Target, a Cro family DNA-binding transcriptional regulator from Pseudomonadota: MNLTKQQATAIFGSGAALARALGITRGAVSQWPDKLDQQRTAMVIGAAVQSGRALPPGFIVPVDESDTPAAA

Starting binder, a nanobody (VHH): QVQLVESGGGSVQAGGSLRLSCAASGKLSDLLVFGWFRQAPGKEREGVAALIISTGTAYYADSVKGRFTVSLDNAKNTVYLQMNSLKPEDTALYYCAAYSASSNSYSIRSIFDYWGQGTQVTVSA

Predicted structure:
Amino acid sequence: MNLTKQQATAIFGSGAALARALGITRGAVSQWPDKLDQQRTAMVIGAAVQSGRALPPGFIVPVDESDTPAAA
Amino acid sequence: QVQLVESGGGSVQAGGSLRLSCAASGKLSDLLVFGWFRQAPGKEREGVAALIISTGTAYYADSVKGRFTVSLDNAKNTVYLQMNSLKPEDTALYYCAAYSASSNSYSIRSIFDYWGQGTQVTVSA
């Protein structure tokens, strides 16, 4: 599943922090489409692993019936 | 529809090396990222390394940068984590994980859709 720019931004807390984690400018992030392609999605996920961040709520884009995720 | 099986864990002395393997099987064509994670007792699971399948670009947590190397053997569909200069703080259960562009991920706690069972690494002082 491809991420949205909003989801990618939420991982890092801001577009500026996302840009820093990826090594690109805030302007470059600003120009990203609302839905990211596979390459950008993979890059964001790789940077998230590198930063050691727990991934925040809102990453779920299920097309199935509504489920409540368990807290853990 | 992807199965991940880790192996290669064990006990070593500080300064030693281990190589973890993660054999992937099933529908692999949609995978975008392999990840390695670890969880030490009493701690939250943390990211260790990630490999972007299409480009071979690798990402590493600062705590392991320069000591660990992630790689992929496409012929064997196996991801490796080479761990050198091991320290006691590297002691943890190590998990292999995979992210698929086509899966309907539900978990808020993890983007990664597929997880192995984990392999234990213990580093003695």

The site comprises the target's N-terminal residues, the helical stretch from Gln38 to Gln50 and the loop that follows. Residues are numbered sequentially along each chain, without antibody numbering conventions. All structures and binding effects described here are computed, not measured. Each mutant is compared with the template, the best design so far, and its mutations are carried forward only where stated.

## Mutant 1

Y99Q, S102P and R109G alter CDR3 of the starting binder, which has no reliable modelled placement and thus no assignable contacts. The mutant is predicted to bind more weakly. It also lacks a defined pose, leaving the decline without a structural explanation.

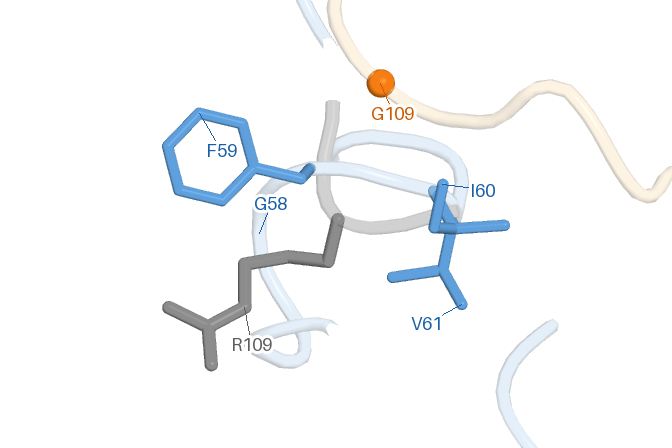
R109G near target Gly58 to Val61, with the template superposed on the mutant's pose (old side chain gray, new orange, target residues blue). Only one of the repeated predictions is pictured each time, with dashes for its possible hydrogen bonds; only those that persist from model to model count as bonds in the text.

## Mutant 2

L32N in CDR1 and I111H in CDR3 replace aliphatic residues of unknown contacts with polar ones. The modelled interaction gets weaker. Docking remains uncertain, so lost nonpolar surface is only a possible cause.

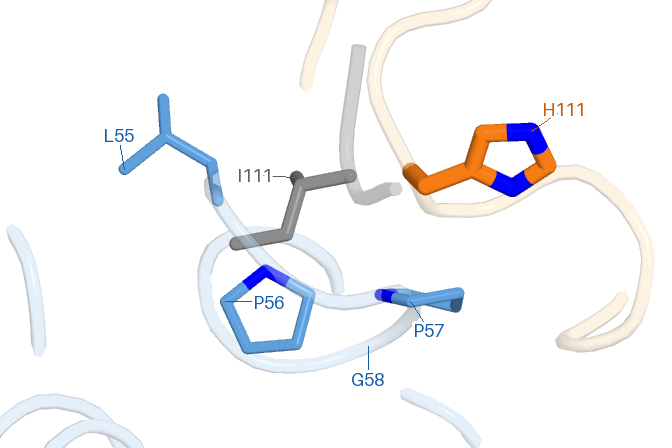
I111H near target Leu55 to Gly58, with the template superposed on the mutant's pose.

## Mutant 3

A50L in CDR2 and S102T in CDR3 enlarge two small residues with no established partners. The pair is predicted to be damaging. No dependable pose emerges to show which mutation matters.

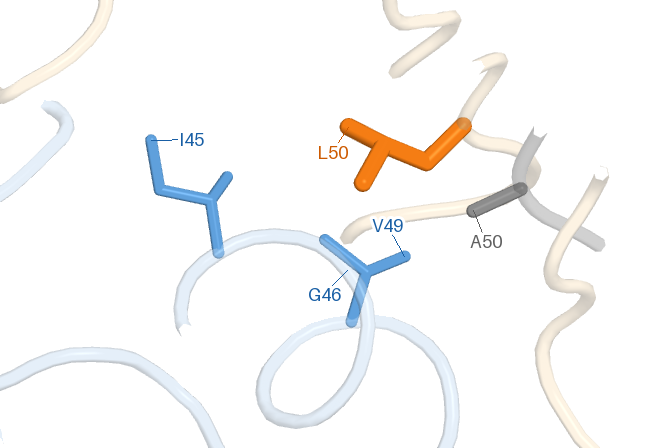
A50L with target Ile45, Gly46 and Val49.

## Mutant 4

Y99S, N104I and I108S redistribute bulk and polarity in CDR3, whose contacts are still undefined. Predicted binding is essentially unchanged. Since neither design docks convincingly, this says little about these positions.

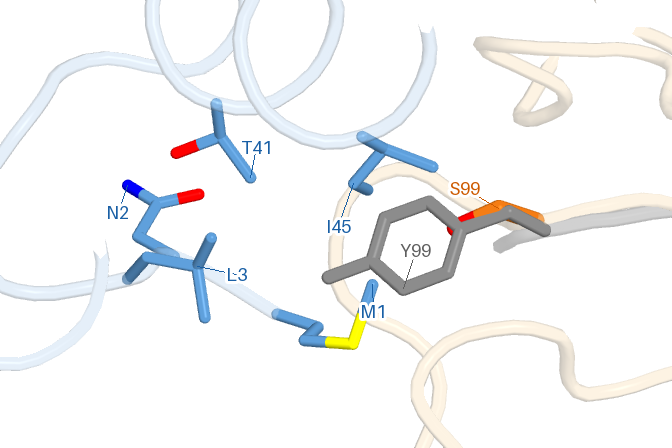
Y99S with target Met1 to Leu3, Thr41 and Ile45.

## Mutant 5

Y59F removes a hydroxyl in CDR2, and I111L moves a side-chain branch in CDR3. Neither original residue has assignable contacts. The modelled interaction gets stronger, and this mutant becomes the template.

A defined pose now appears. Binder Phe59 lies against target Leu22, Met43, Gly46, Ala47 and Gln50, while binder Leu111 meets target Ile45. Glycine and alanine leave a shallow patch on the helix that plausibly suits a flat ring, and a hydroxyl there could be costly to bury. The contributions of the two mutations cannot be separated.

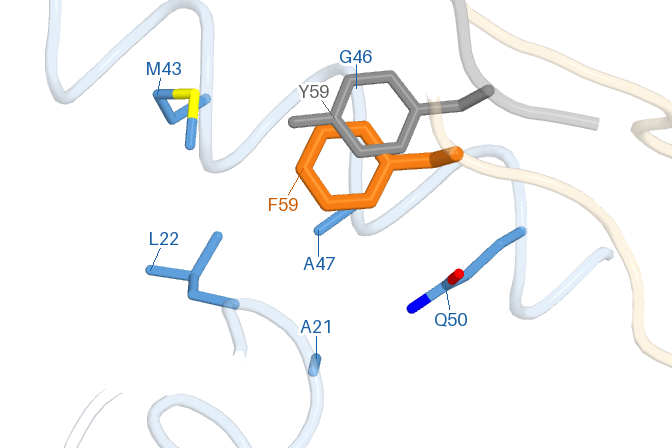
Y59F with target Leu22, Met43, Gly46, Ala47 and Gln50.

## Mutant 6

F59G removes the ring from the helix patch. N104K and R109S change CDR3 residues that only graze target Met1 and Ala54, respectively. This combination is predicted to bind more weakly, and its placement becomes uncertain. Loss of the ring's packing is a likely contributor.

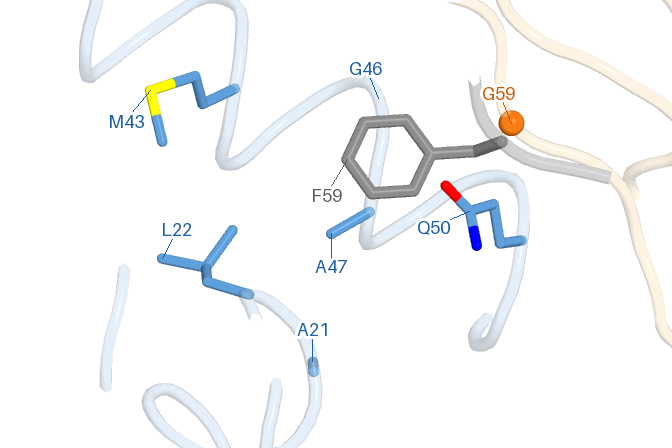
F59G with target Leu22, Met43, Gly46, Ala47 and Gln50.

## Mutant 7

F59Y and L111I restore the starting residues at positions contacting the target helix. They accompany V33I, at a CDR1 residue resting on target Ala42 and Ile45, and T55S, at a CDR2 residue brushing target Gln39. The modelled interaction gets much weaker, with no reliable pose. Reversing the pair that produced a defined interface may suffice to explain this, although the other mutations could contribute.

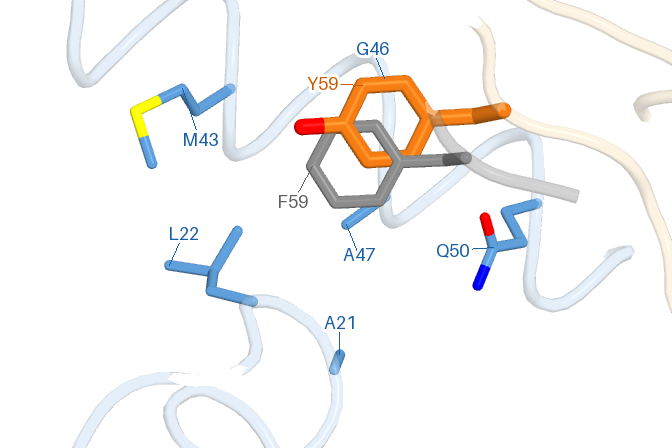
F59Y with target Leu22, Met43, Gly46, Ala47 and Gln50.

## Mutant 8

A50V, T57I, S103G and I108V are combined. In the template, binder Ala50 contacts target Gly46 and Val49, binder Thr57 meets target Met43, binder Ser103 skims target Met1, and binder Ile108 rests on target Ile60. The set is predicted to be severely damaging, and docking is no longer defined. A branched side chain at binder position 50 may crowd the helix.

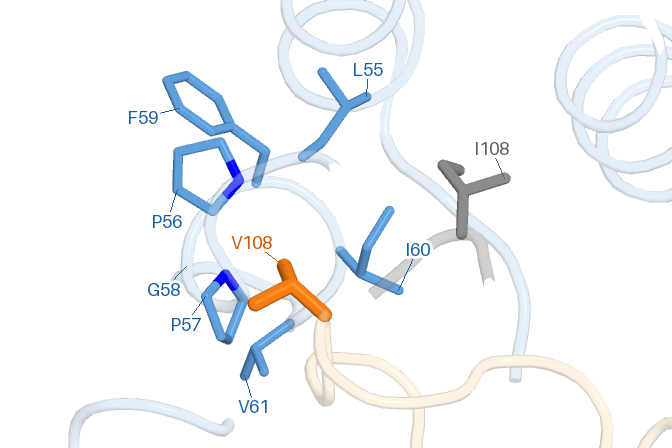
I108V near target Leu55 to Val61, with the mutant placed in the template's pose.

## Mutant 9

Y106V and S107G shrink adjacent CDR3 residues. The tyrosine lightly contacts target Val61, and the serine has no persistent partner. Both together are predicted to be tolerated, with no clear gain, so the template is kept.

Binder Val106 now contacts target Ile60, while binder Gly107 remains unengaged. Binder Ile108 loses target Ile60, and binder Phe59 loses target Leu22. The new packing may simply offset what is given up.

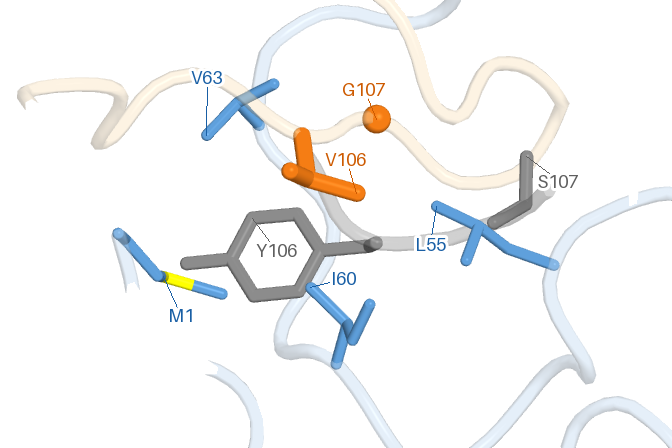
Y106V and S107G near target Met1, Leu55, Ile60 and Val63, with the template superposed on the mutant's pose.

## Mutant 10

F59S replaces the ring on the helix patch, and S105N alters a marginal contact with target Met1. Y99G removes a tyrosine that hydrogen-bonds to the backbone of target Met1 and lies against target Thr41 and Ile45. Predicted binding falls sharply, and no trustworthy pose remains. Stripping two large side chains probably leaves too little surface against the helix.

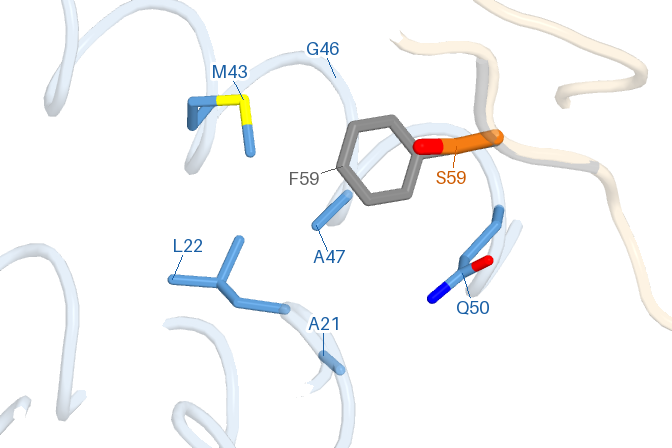
F59S near target Leu22, Met43, Gly46, Ala47 and Gln50, with the mutant placed in the template's pose.

## Mutant 11

Y99M, Y106D and I108P change the CDR3 residues that contact, respectively, target Met1, Thr41 and Ile45; target Val61, faintly; and target Ile60. The mutant is predicted to bind far more weakly and cannot be placed reliably. Aspartate brings charge near a nonpolar target segment, and proline restricts the binder's backbone, so either could be disruptive.

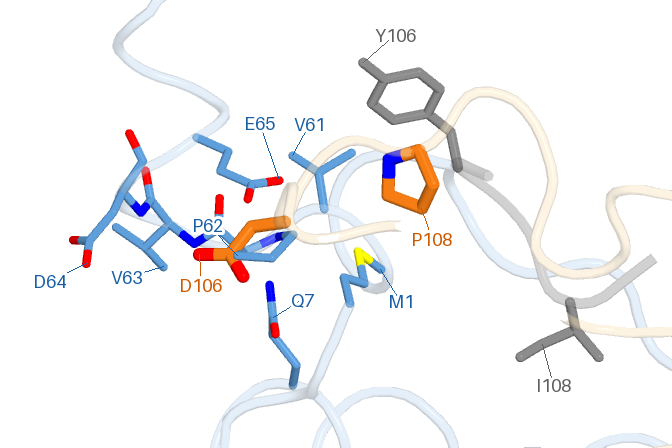
I108P and Y106D near target Met1, Gln7 and Val61 to Glu65, with the mutant placed in the template's pose.

## Mutant 12

V33M and A50L enlarge binder residues facing target Ala42 and Ile45, and target Gly46 and Val49, respectively. The modelled interaction gets markedly weaker, and the pose is lost. Both replacements are hydrophobic, which suggests a problem of size or shape where the binder closely approaches the helix.

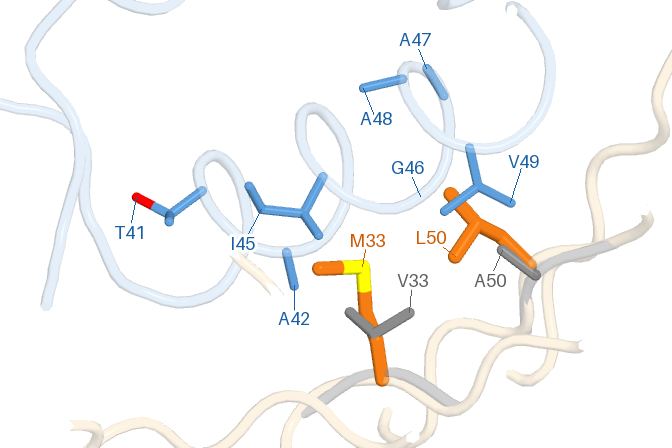
V33M and A50L near target Ala42, Ile45, Gly46 and Val49, with the mutant placed in the template's pose.

## Mutant 13

F59Q puts an amide in place of the ring on the helix patch, while I108Y puts an aromatic residue in place of the isoleucine touching target Ile60. Weaker binding is predicted, with uncertain docking. Glutamine probably covers the patch less well than phenylalanine, although the tyrosine may share responsibility.

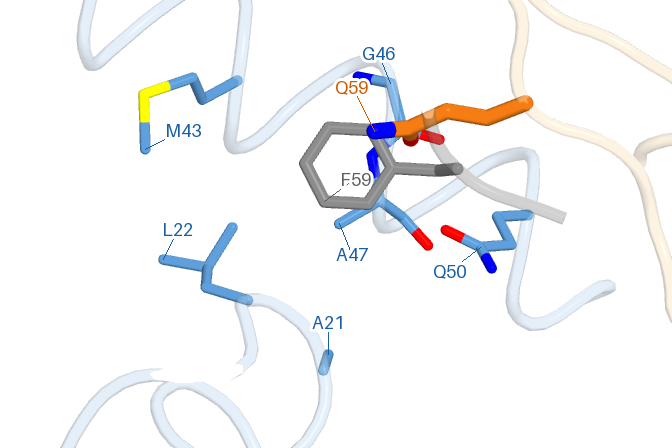
F59Q with target Leu22, Met43, Gly46, Ala47 and Gln50.

## Mutant 14

F59E introduces a charge at the helix patch, and Y99W enlarges the residue contacting target Met1, Thr41 and Ile45. These mutations are predicted to be highly damaging, and the complex has no settled arrangement. A carboxylate is costly to bury on a largely nonpolar surface, and tryptophan may be too bulky.

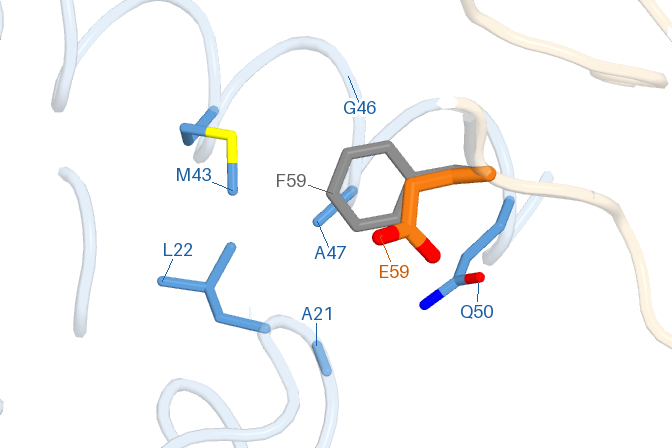
F59E near target Leu22, Met43, Gly46, Ala47 and Gln50, with the mutant placed in the template's pose.

## Mutant 15

A50N replaces the alanine facing target Gly46 and Val49, and L111Y replaces the leucine on target Ile45. The modelled interaction weakens greatly, leaving no credible pose. Both mutations add bulk and polar groups at nonpolar contacts, which may prevent close packing.

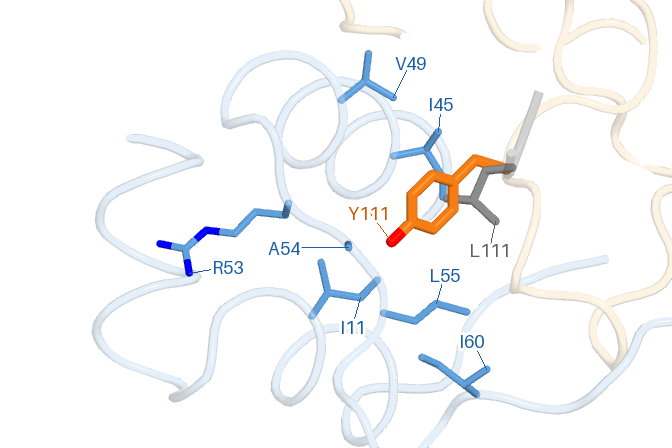
L111Y with target Ile11, Ile45, Val49, Leu55 and Ile60.

## Mutant 16

F59I, Y99W, S105R and I108L alter the binder's contacts with, respectively, the helix patch; target Met1, Thr41 and Ile45; target Met1, marginally; and target Ile60. Much weaker binding is predicted, and the placement is unresolved. Isoleucine may not reproduce the flat face of phenylalanine, but no individual mutation can be blamed.

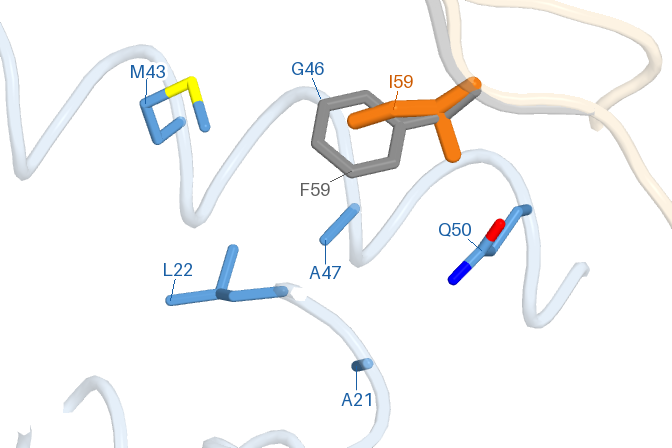
F59I near target Leu22, Met43, Gly46, Ala47 and Gln50, with the mutant placed in the template's pose.

## Mutant 17

Y99V, A101K, I108L and R109T all fall in CDR3. Binder Tyr99 contacts target Met1, Thr41 and Ile45, and binder Ala101 forms a backbone-to-backbone hydrogen bond with target Met1. Binder Ile108 rests on target Ile60, and binder Arg109 grazes target Ala54. The mutant is predicted to bind much more tightly and becomes the template.

Binder Val99 packs against target Met1 and Ile45 without the tyrosine's hydrogen bond. Binder Lys101 keeps the backbone bond to target Met1, and both packs against target Gln38 and hydrogen-bonds to it through its own backbone. Binder Leu108 meets target Leu55, while binder Thr109 brushes target Gly58 and Phe59.

Elsewhere, binder Leu32 gains target Ala42, and the backbone of binder Tyr60 hydrogen-bonds to target Gln50. Binder Phe37, Ala50 and Thr57 lose contact with target Val49, Gly46 and Met43, respectively. A compact, branched residue at position 99 may let the binder seat better, though the gain belongs to the set. I108L also occurs in mutant 16, so it does not ensure a predicted gain.

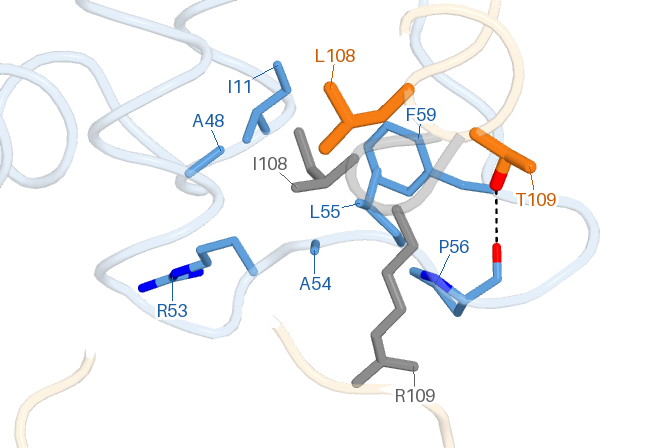
I108L and R109T with target Ile11, Ala54, Leu55, Pro56 and Phe59.

## Mutant 18

F34M in CDR1 joins Y106L and S110N in CDR3. Binder Phe34 and Ser110 have no persistent target partners, whereas binder Tyr106 now lies against target Val63 and Pro69. The combination is predicted to be advantageous and is carried forward.

The pose shifts. Binder Leu106 packs against target Met1 and Leu3, and binder Asn110 against target Leu55, while binder Met34 makes no lasting contact. In the framework, binder Phe37 gains target Val49 and Ala54, and binder Glu44 gains target Gly58. The benefit probably reflects this broader repacking, with any effect of Met34 being indirect.

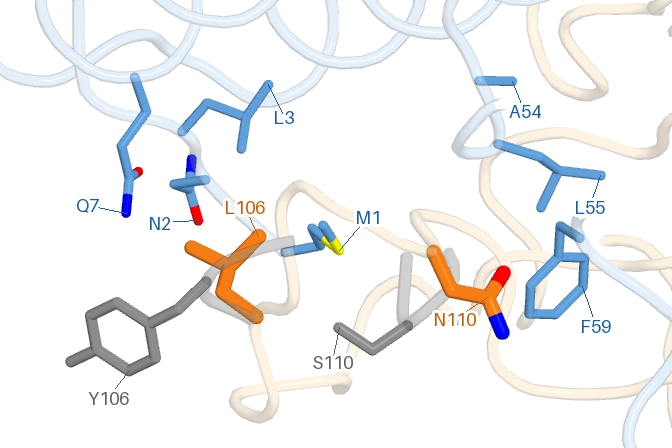
Y106L and S110N near target Met1, Leu3, Ala54, Leu55 and Phe59, with the template superposed on the mutant's pose.

## The resulting design

Mutant 18 is the best design overall, with a well-defined modelled interface and much tighter predicted binding than the starting nanobody. It carries F34M, Y59F, Y99V, A101K, Y106L, I108L, R109T, S110N and I111L.

Final sequence: QVQLVESGGGSVQAGGSLRLSCAASGKLSDLLVMGWFRQAPGKEREGVAALIISTGTAFYADSVKGRFTVSLDNAKNTVYLQMNSLKPEDTALYYCAAVSKSSNSLSLTNLFDYWGQGTQVTVSA

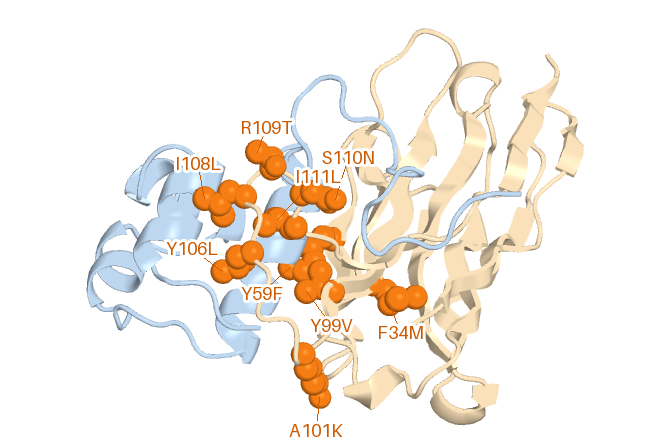
The final complex, with the target pale blue, the binder pale orange and side chains that differ from the start as orange spheres.

The predictions favor close, mostly nonpolar coverage of the target helix. Binder Phe59 lies over target Met43, Gly46, Ala47 and Gln50, while binder Val33, Ala50 and Val99 supply compact side chains against target Ala42, Ile45 and Val49. Binder Leu32, Ile52 and Phe112 extend this surface.

Near the target's N-terminus, aliphatic CDR3 residues are favored: binder Leu106 on target Met1 and Leu3, and binder Leu108 and Leu111 on target Ile11. Binder Phe37, Arg45, Tyr95 and Trp115 offer broad framework side chains to the target loop around Leu55 and Val61. The modelled hydrogen bonds all involve backbone atoms, linking binder Lys101 to target Met1 and Gln38, binder Tyr60 to target Gln50, and binder Glu44 to target Gly58.

The predictions argue against replacing binder Phe59, enlarging positions 33 or 50, placing tryptophan at 99, or introducing polar rings at 111. Because every mutant combines mutations, these preferences are inferred from recurring patterns, and none rests on an isolated substitution.